User: The target is the transcriptional regulator MraZ from unclassified Betaproteobacteria.

Target sequence: MGGSFHGATVVTLDAKGRLAIPTRHRDALLEHGKTLVLTAHPDGCVVLYPEAEWEPIRAQVQNFPSFHPQASWWKRLLLGFEEHVTPDNAGRILFPAALREHARLERDVRMIGQGRYFELWDSGVWAAKRDAALSGGITPPPGMEDFSL

Starting minibinder: GPNYTPANRASIRNLAQALLDHIRAEDRAHGELSPAEREAIIEKNIKPFGFLLLLLFGPVATDEEFARELRRVFAELAQ

A model of the two together, with the target as the first chain:
């Protein structure tokens, strides 16, 4: 079904800073228009949304009150780093330099489906964060103690 | 009902305190706000603060549950 993004794959930034969206995701990502949105996540990755999925989030973030420091910081990151990109004929997007710097993207980028969007991590950074997270064990979120696989 | 963690509760308290401080600053800048004016400020910020909590912790509570808890903590701080 369109609009559901699952799984993880590694994609490569080329010398010009472009990365090709995996073919299996292109139809769903572009289902409602050719514009995709990239922005910074405070965890140190970049998020990739179809524009239609991003617009309601942007509308909410725009209303974050400036008098609250953390709300203001979220606004700064999500709106200040927001970039609109359109894939070329080969399905590649030009990755903005500021976002490559934010996420410390070198060459290999781990593209992780999150349902309605993707997270884009430097592969080395992601491996380190994954190893750190798993070394302490993972328990169900509060309120989900009955969850099991 | 929401199962708030200590971190969730600390964040809700932080949001309520910031809202209270903001209202007190508005009182100083414009003279004492009416109850209706104070309520309008609270109501205006419930949805944005709820969305911030969602970004920080994922779905912890419904909008109504969050609004109830934020107002409860705000009232406690305002005593």
């Amino acid at each position: 079904m369109g609009g559901s993004f699952h799984g993880a794959t590694v994609v490569t930034l080329d010398a010009k800073g472009r990365l090709a969206i995996p073919t299996r995701h292109r139809d769903a990502l572009l289902e409602h228009g050719k514009t995709l949105v990239l922005t910074a996540h405070p965890d140190g990755c970049v998020v990739l949304y179809p524009e239609a999925e991003w617009e309601p989030i942007r509308a909410q973030v725009q209303n974050f009150p400036s008098f609250h420091p953390q709300a203001s910081w979220w606004k700064r990151l999500l709106l200040g780093f927001e970039e609109h990109v359109t894939p070329d004929n080969a399905g590649r997007i030009l990755f903005p330099a500021a976002l490559r710097e934010h996420a410390r993207l070198e060459r290999d980028v781990r593209m992780i489906g999150q349902g309605r969007y993707f997270e884009l991590w430097d592969s080395g950074v992601w491996a380190a964060k994954r190893d750190a997270a798993l070394s302490g064990g993972i328990t169900p979120p509060p309120g989900m103690e009955d969850f099991s696989l | 009902g929401p199962n708030y963690t200590p971190a969730n509760r600390a964040s809700i308290r932080n949001l309520a305190q910031a809202l209270l401080d903001h209202i007190r600053a508005e009182d100083r800048a414009h003279g004492e706000l009416s109850p209706a004016e104070r309520e309008a400020i609270i109501e205006k910020n419930i949805k944005p603060f709820g969305f911030l909590l969602l970004l920080l912790f994922g779905p912890v509570a419904t909008d109504e549950e969050f609004a109830r808890e934020l107002r409860r903590v705000f009232a406690e701080l305002a005593q």

All structures and binding effects here are computed, and none of these binders has been made or measured.

The first trial combines N14->D, L55->Q and L56->V in the binder. What happens?

Model: Binder N14, in helix 1, hydrogen-bonds to target H68. In helix 2, L55 rests against target F64 and W74, and L56 against target Q70 and W74. The predicted effect is negative, so the start remains the parent sequence. The variant has no reliably modelled pose. A polar glutamine and a shorter valine may cover the target's aromatic rings poorly, but no single replacement can be blamed.

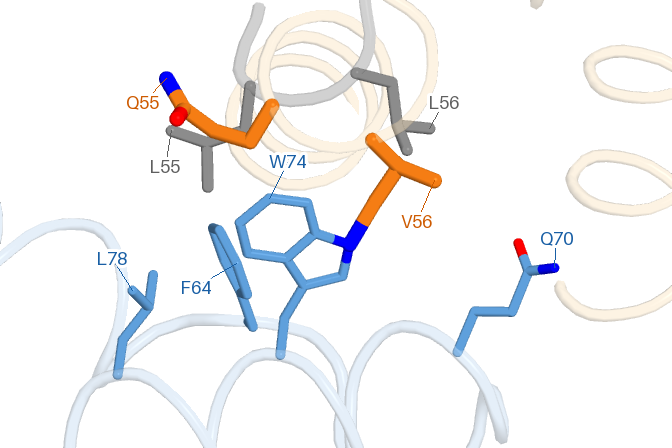
L55->Q and L56->V with target F64, Q70, W74 and L78, showing old side chains in gray, new ones in orange and target residues in blue. Only one of the repeated predictions is pictured each time, with dashes for its possible hydrogen bonds; only those that persist from model to model count as bonds in the text.

User: What about N3->Y, F49->M and F51->A together?

Model: Binder N3 lies in a loop without lasting target contact. In helix 2, F49 touches target P65, F67 and H68, while F51 touches target I57, Q60 and F64. This set has a negative predicted effect, and its placement is uncertain. Removing two aromatic rings probably costs nonpolar contact, though the three replacements cannot be separated.

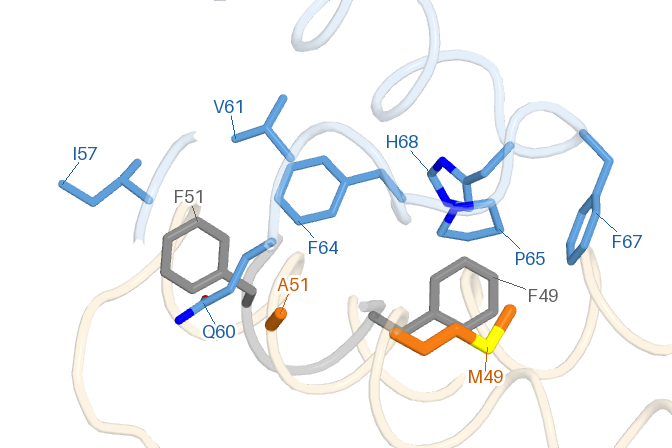
F51->A and F49->M with target I57, Q60, V61, F64, P65, F67 and H68.

User: And F49->Y alone?

Model: The binder's F49 ring lies against the target loop at P65, F67 and H68. The predicted effect is negative. No dependable pose emerges, but tyrosine adds only a hydroxyl, which suggests that this spot lacks either room or a hydrogen-bond partner for it.

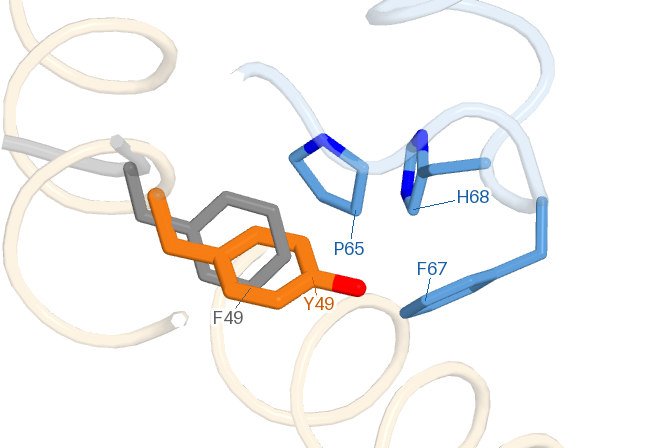
F49->Y beside target P65, F67 and H68.

User: How does L56->M fare?

Model: Binder L56 meets Q70 and W74 on a target helix. Here the predicted effect is positive, and M56 enters the parent sequence. Methionine touches the same two residues. Its longer, flexible side chain may settle more closely against the tryptophan ring.

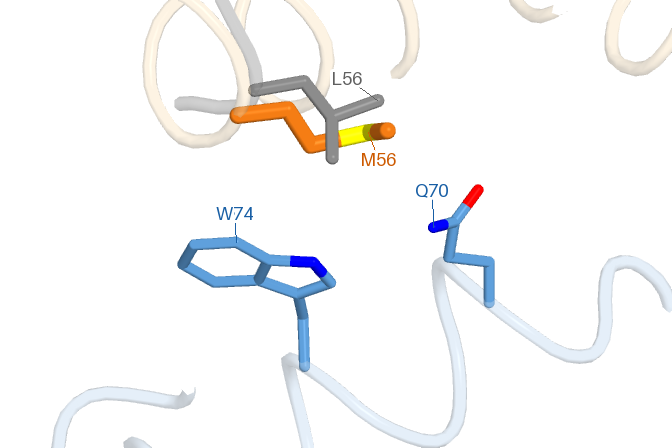
L56->M beside target Q70 and W74.

User: What does N14->L do?

Model: Binder N14 makes the hydrogen bond to target H68. The predicted effect is strongly negative, and the variant cannot be placed with confidence. Leucine is close to asparagine in size, but its side chain cannot form hydrogen bonds, so the likely cost is leaving the histidine without its polar partner.

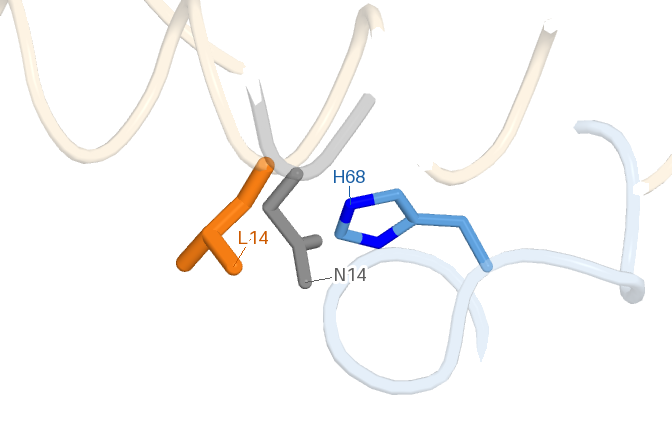
N14->L beside target H68.

User: Suppose the replacement is L52->A.

Model: From binder helix 2, L52 sits among target F64, A71 and W74. This trial has a large negative predicted effect, with no trustworthy pose. Alanine's single methyl group would probably leave a gap where leucine bridges the target's loop and helix.

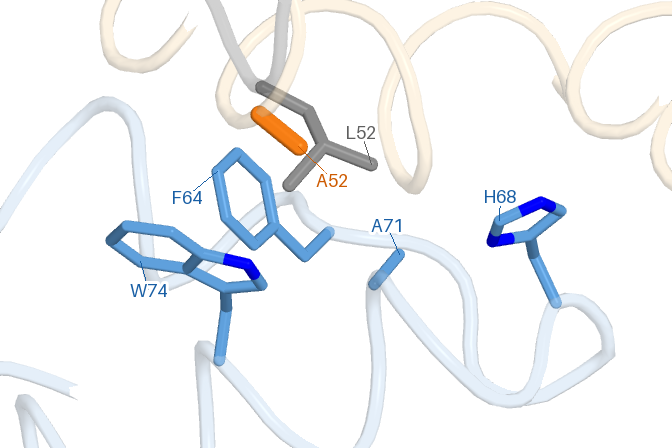
L52->A, laid onto the earlier design's pose, with target F64, H68, A71 and W74.

User: What comes of N45->Y?

Model: Binder N45, in helix 2, leans on target F67. The effect is predicted to be strongly negative. The binding arrangement is unresolved, so contacts offer no explanation. Tyrosine can pair well with phenylalanine, but it may be too bulky here.

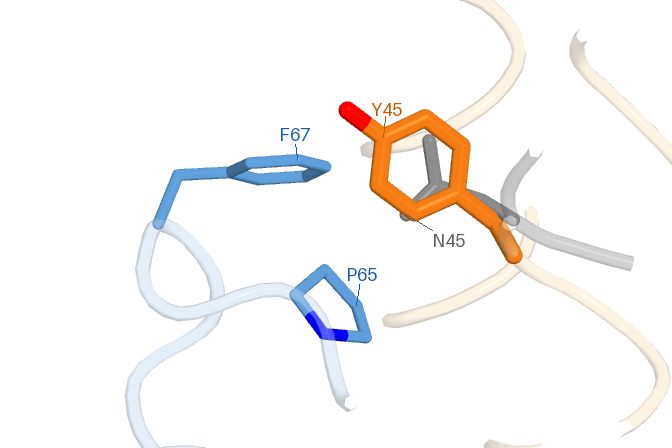
N45->Y beside target P65 and F67.

User: And L52->W?

Model: Binder L52 occupies the space between target F64, A71 and W74. Tryptophan's predicted effect is strongly negative, and no convincing pose is found. Its double ring probably overfills the site. Together with the alanine result, this suggests that a nonpolar side chain must also have a matching size.

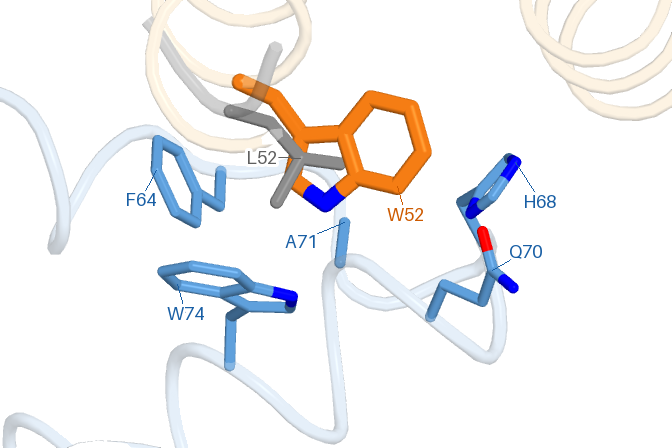
L52->W with target F64, H68, Q70, A71 and W74.

User: What happens with L15->M?

Model: Binder L15, in helix 1, lies against target H68. The predicted effect is large and positive, so M15 joins M56 in the parent sequence. Methionine still touches just that histidine, so the contacts do not explain the size of the gain. Its flexibility and polarizable sulfur may give a better fit against the ring.

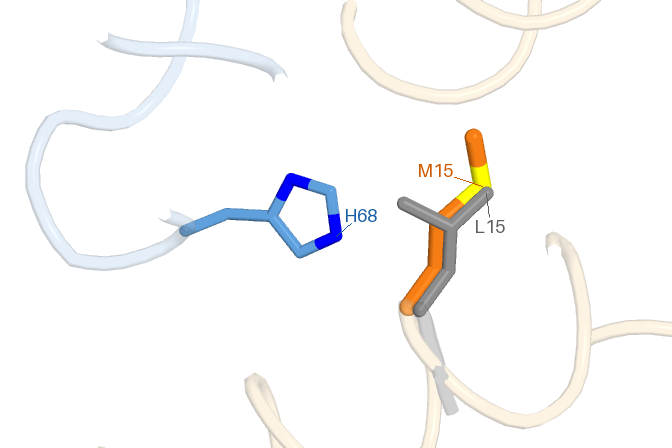
L15->M beside target H68.

User: How about P48->L?

Model: Binder P48, in helix 2, contacts target N63 and F64. A strongly negative effect is predicted, and the pose becomes uncertain. Proline's compact ring may let the helix approach the target closely, or its constraint on the backbone may set a local shape that leucine does not preserve.

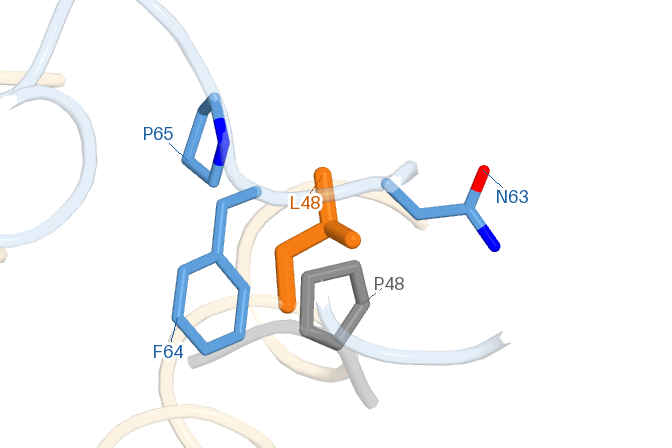
P48->L, laid onto the earlier design's pose, with target N63, F64 and P65.

User: What is the result of L52->M?

Model: In the parent sequence, L52 touches target F64, A71 and W74. The predicted effect is strongly negative. Methionine keeps target F64 and A71 but trades W74 for H68. Binder N45 and P48 gain contact with target P65, while binder N14 loses its hydrogen bond to target H68 and binder F51 loses a contact with target V61. Leucine's branched shape seems to seat the interface in a way that alanine, tryptophan and methionine do not.

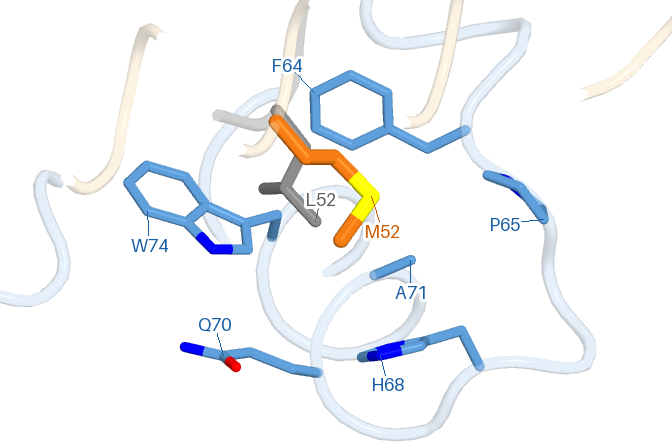
L52->M with target F64, P65, H68, Q70, A71 and W74.

User: What if N14->D, H22->Y and A75->R are combined?

Model: In binder helix 1, N14 hydrogen-bonds to target H68 and H22 touches target F67. Binder A75, in helix 3, has no persistent target contact. The predicted effect is about neutral, and the parent sequence stays as it is. D14 keeps the hydrogen bond, Y22 keeps the contact with target F67, and R75 finds no steady partner. The replacements appear to preserve the old roles, although opposing effects could be cancelling.

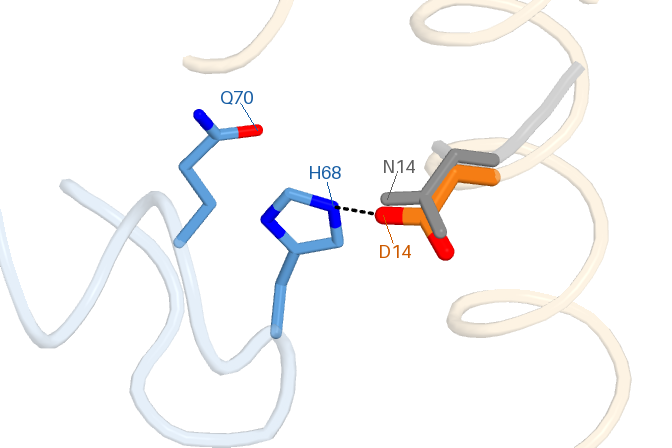
N14->D beside target H68 and Q70.

User: And N14->M?

Model: The parent sequence still has N14 hydrogen-bonded to target H68. For methionine, the predicted effect is negative. It only grazes target H68 and Q70, and binder F51 loses contact with target V61. As with leucine, though less severely, the likely problem is a nonpolar side chain that cannot supply the hydrogen bond.

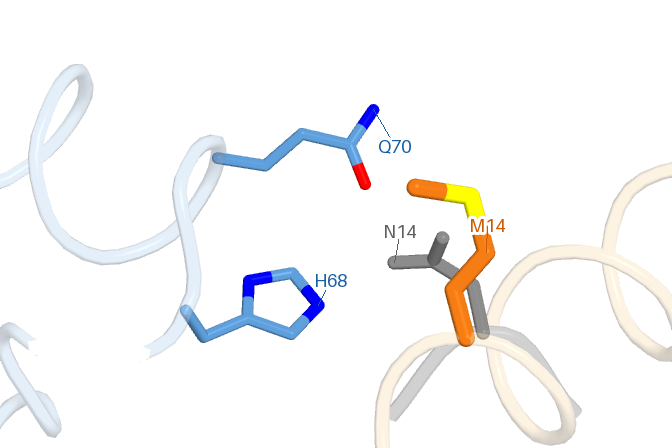
N14->M beside target H68 and Q70.

User: How does A18->L turn out?

Model: Binder A18, in helix 1, sits against target F67 and H68. The prediction is a large negative effect. Leucine touches both residues, and binder L52 gains contact with target H68. However, binder N14 loses its hydrogen bond to that histidine, binder M15 no longer touches it, and binder M56 parts from target W74. The larger side chain probably acts as a wedge where alanine allows a close approach.

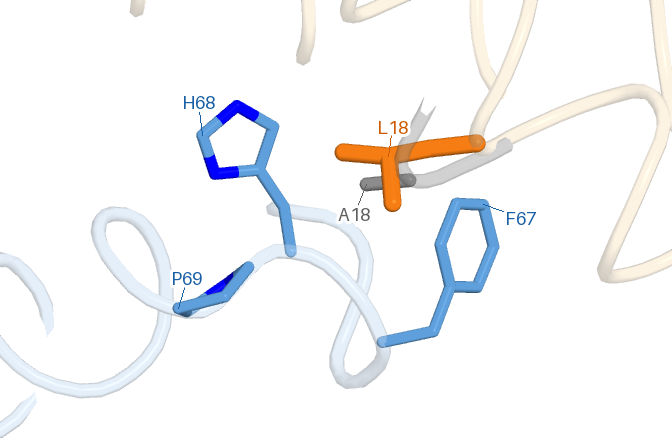
A18->L with target F67, H68 and P69.

User: What about L54->K?

Model: Binder L54 is in helix 2 but makes no sustained contact with the target. Predicted binding is essentially unchanged, and the replacement is not carried forward. Lysine does not engage the target either, which probably explains why a charge is tolerated so near the interface.

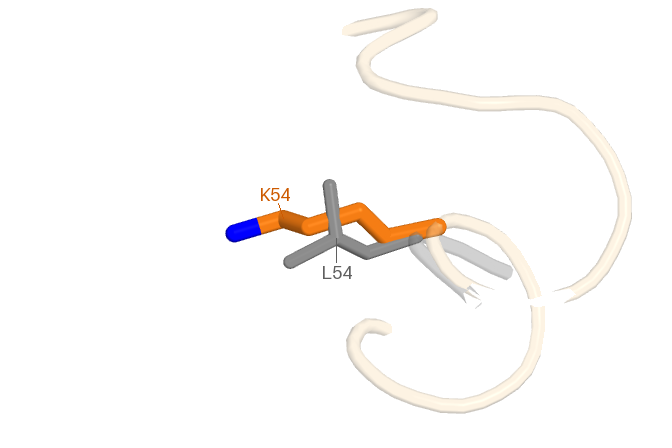
L54->K, with no target residue close enough to be drawn.

User: What does P48->V do?

Model: Binder P48 rests on target N63 and F64, where a helix gives way to a loop. Valine has a strongly negative predicted effect and leaves the placement in doubt. It is smaller than leucine yet also fares badly, suggesting that proline's particular ring shape or backbone geometry matters.

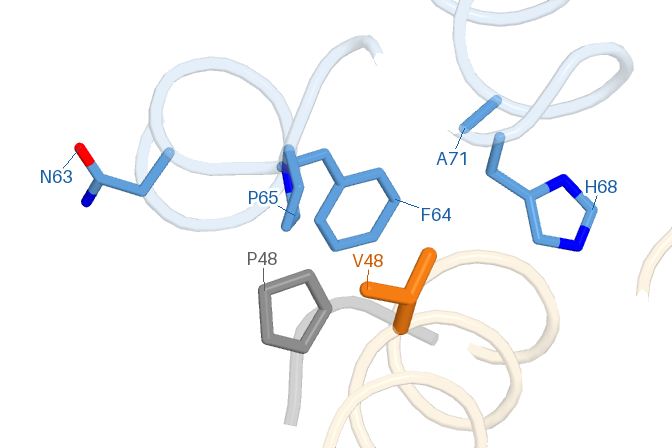
P48->V with target N63, F64, P65, H68 and A71.

User: How do Y4->F, N14->D and G50->A fare together?

Model: Binder Y4, in a loop, and G50, in helix 2, have no regular target contact, while N14 hydrogen-bonds to target H68. The predicted effect is positive, and all three enter the parent sequence. D14 retains the hydrogen bond, and F4 and A50 remain without steady contacts. Binder N45 gains target P65, while binder F51 loses target V61. Alanine may stabilize the helix relative to glycine, and aspartate may suit the histidine, but no trial isolates any of the three.

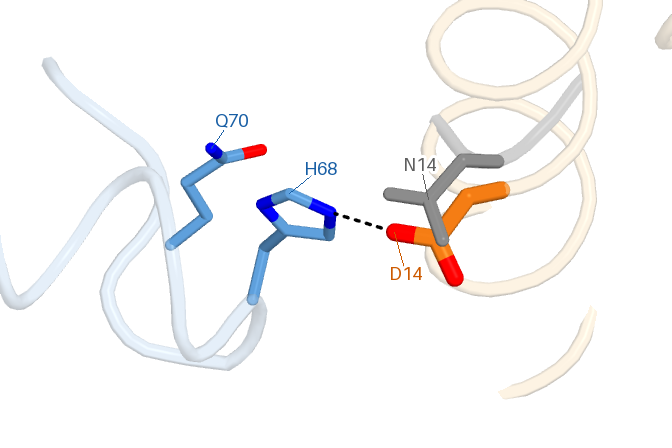
N14->D with target H68 and Q70.

User: Which design is best overall, and what does this target want from a binder?

Model: The best design carries Y4->F, N14->D, L15->M, G50->A and L56->M. Relative to the start, their combined predicted effect is strongly positive, and the interface is modelled with confidence.

Its sequence: GPNFTPANRASIRDMAQALLDHIRAEDRAHGELSPAEREAIIEKNIKPFAFLLLLMFGPVATDEEFARELRRVFAELAQ

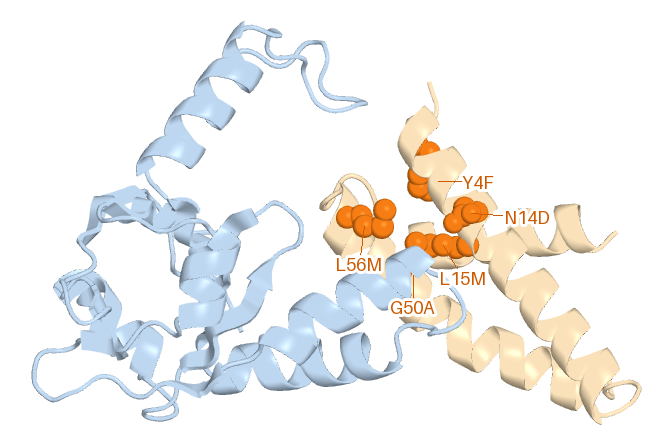
The whole final complex, with the target pale blue, the binder pale orange and side chains that differ from the start as orange spheres.

The predictions favor a binder whose first two helices fit closely around the target loop from F64 to H68 and reach the neighboring helices. On binder helix 1, they favor a hydrogen-bond partner for target H68 at position 14, either aspartate or asparagine, along with methionine at 15 and a small alanine at 18. Binder H22 covers target F67, and tyrosine appears tolerated there, though it is seen only in combination.

On binder helix 2, the predictions favor N45, P48 and F49 against the target loop, and leucine at 52 between target F64, A71 and W74. Binder F51 and L55 add nonpolar cover around target F64, although neither is varied alone. Methionine is preferred to leucine at binder position 56, beside target Q70 and W74.

In the binder, the predictions argue against nonpolar side chains at 14, added bulk at 18 or 45, a hydroxyl on the ring at 49, and replacing P48 or L52. Shape appears to matter as much as hydrophobicity: exchanging leucine for methionine improves predicted binding at 15 and 56 but sharply weakens it at 52.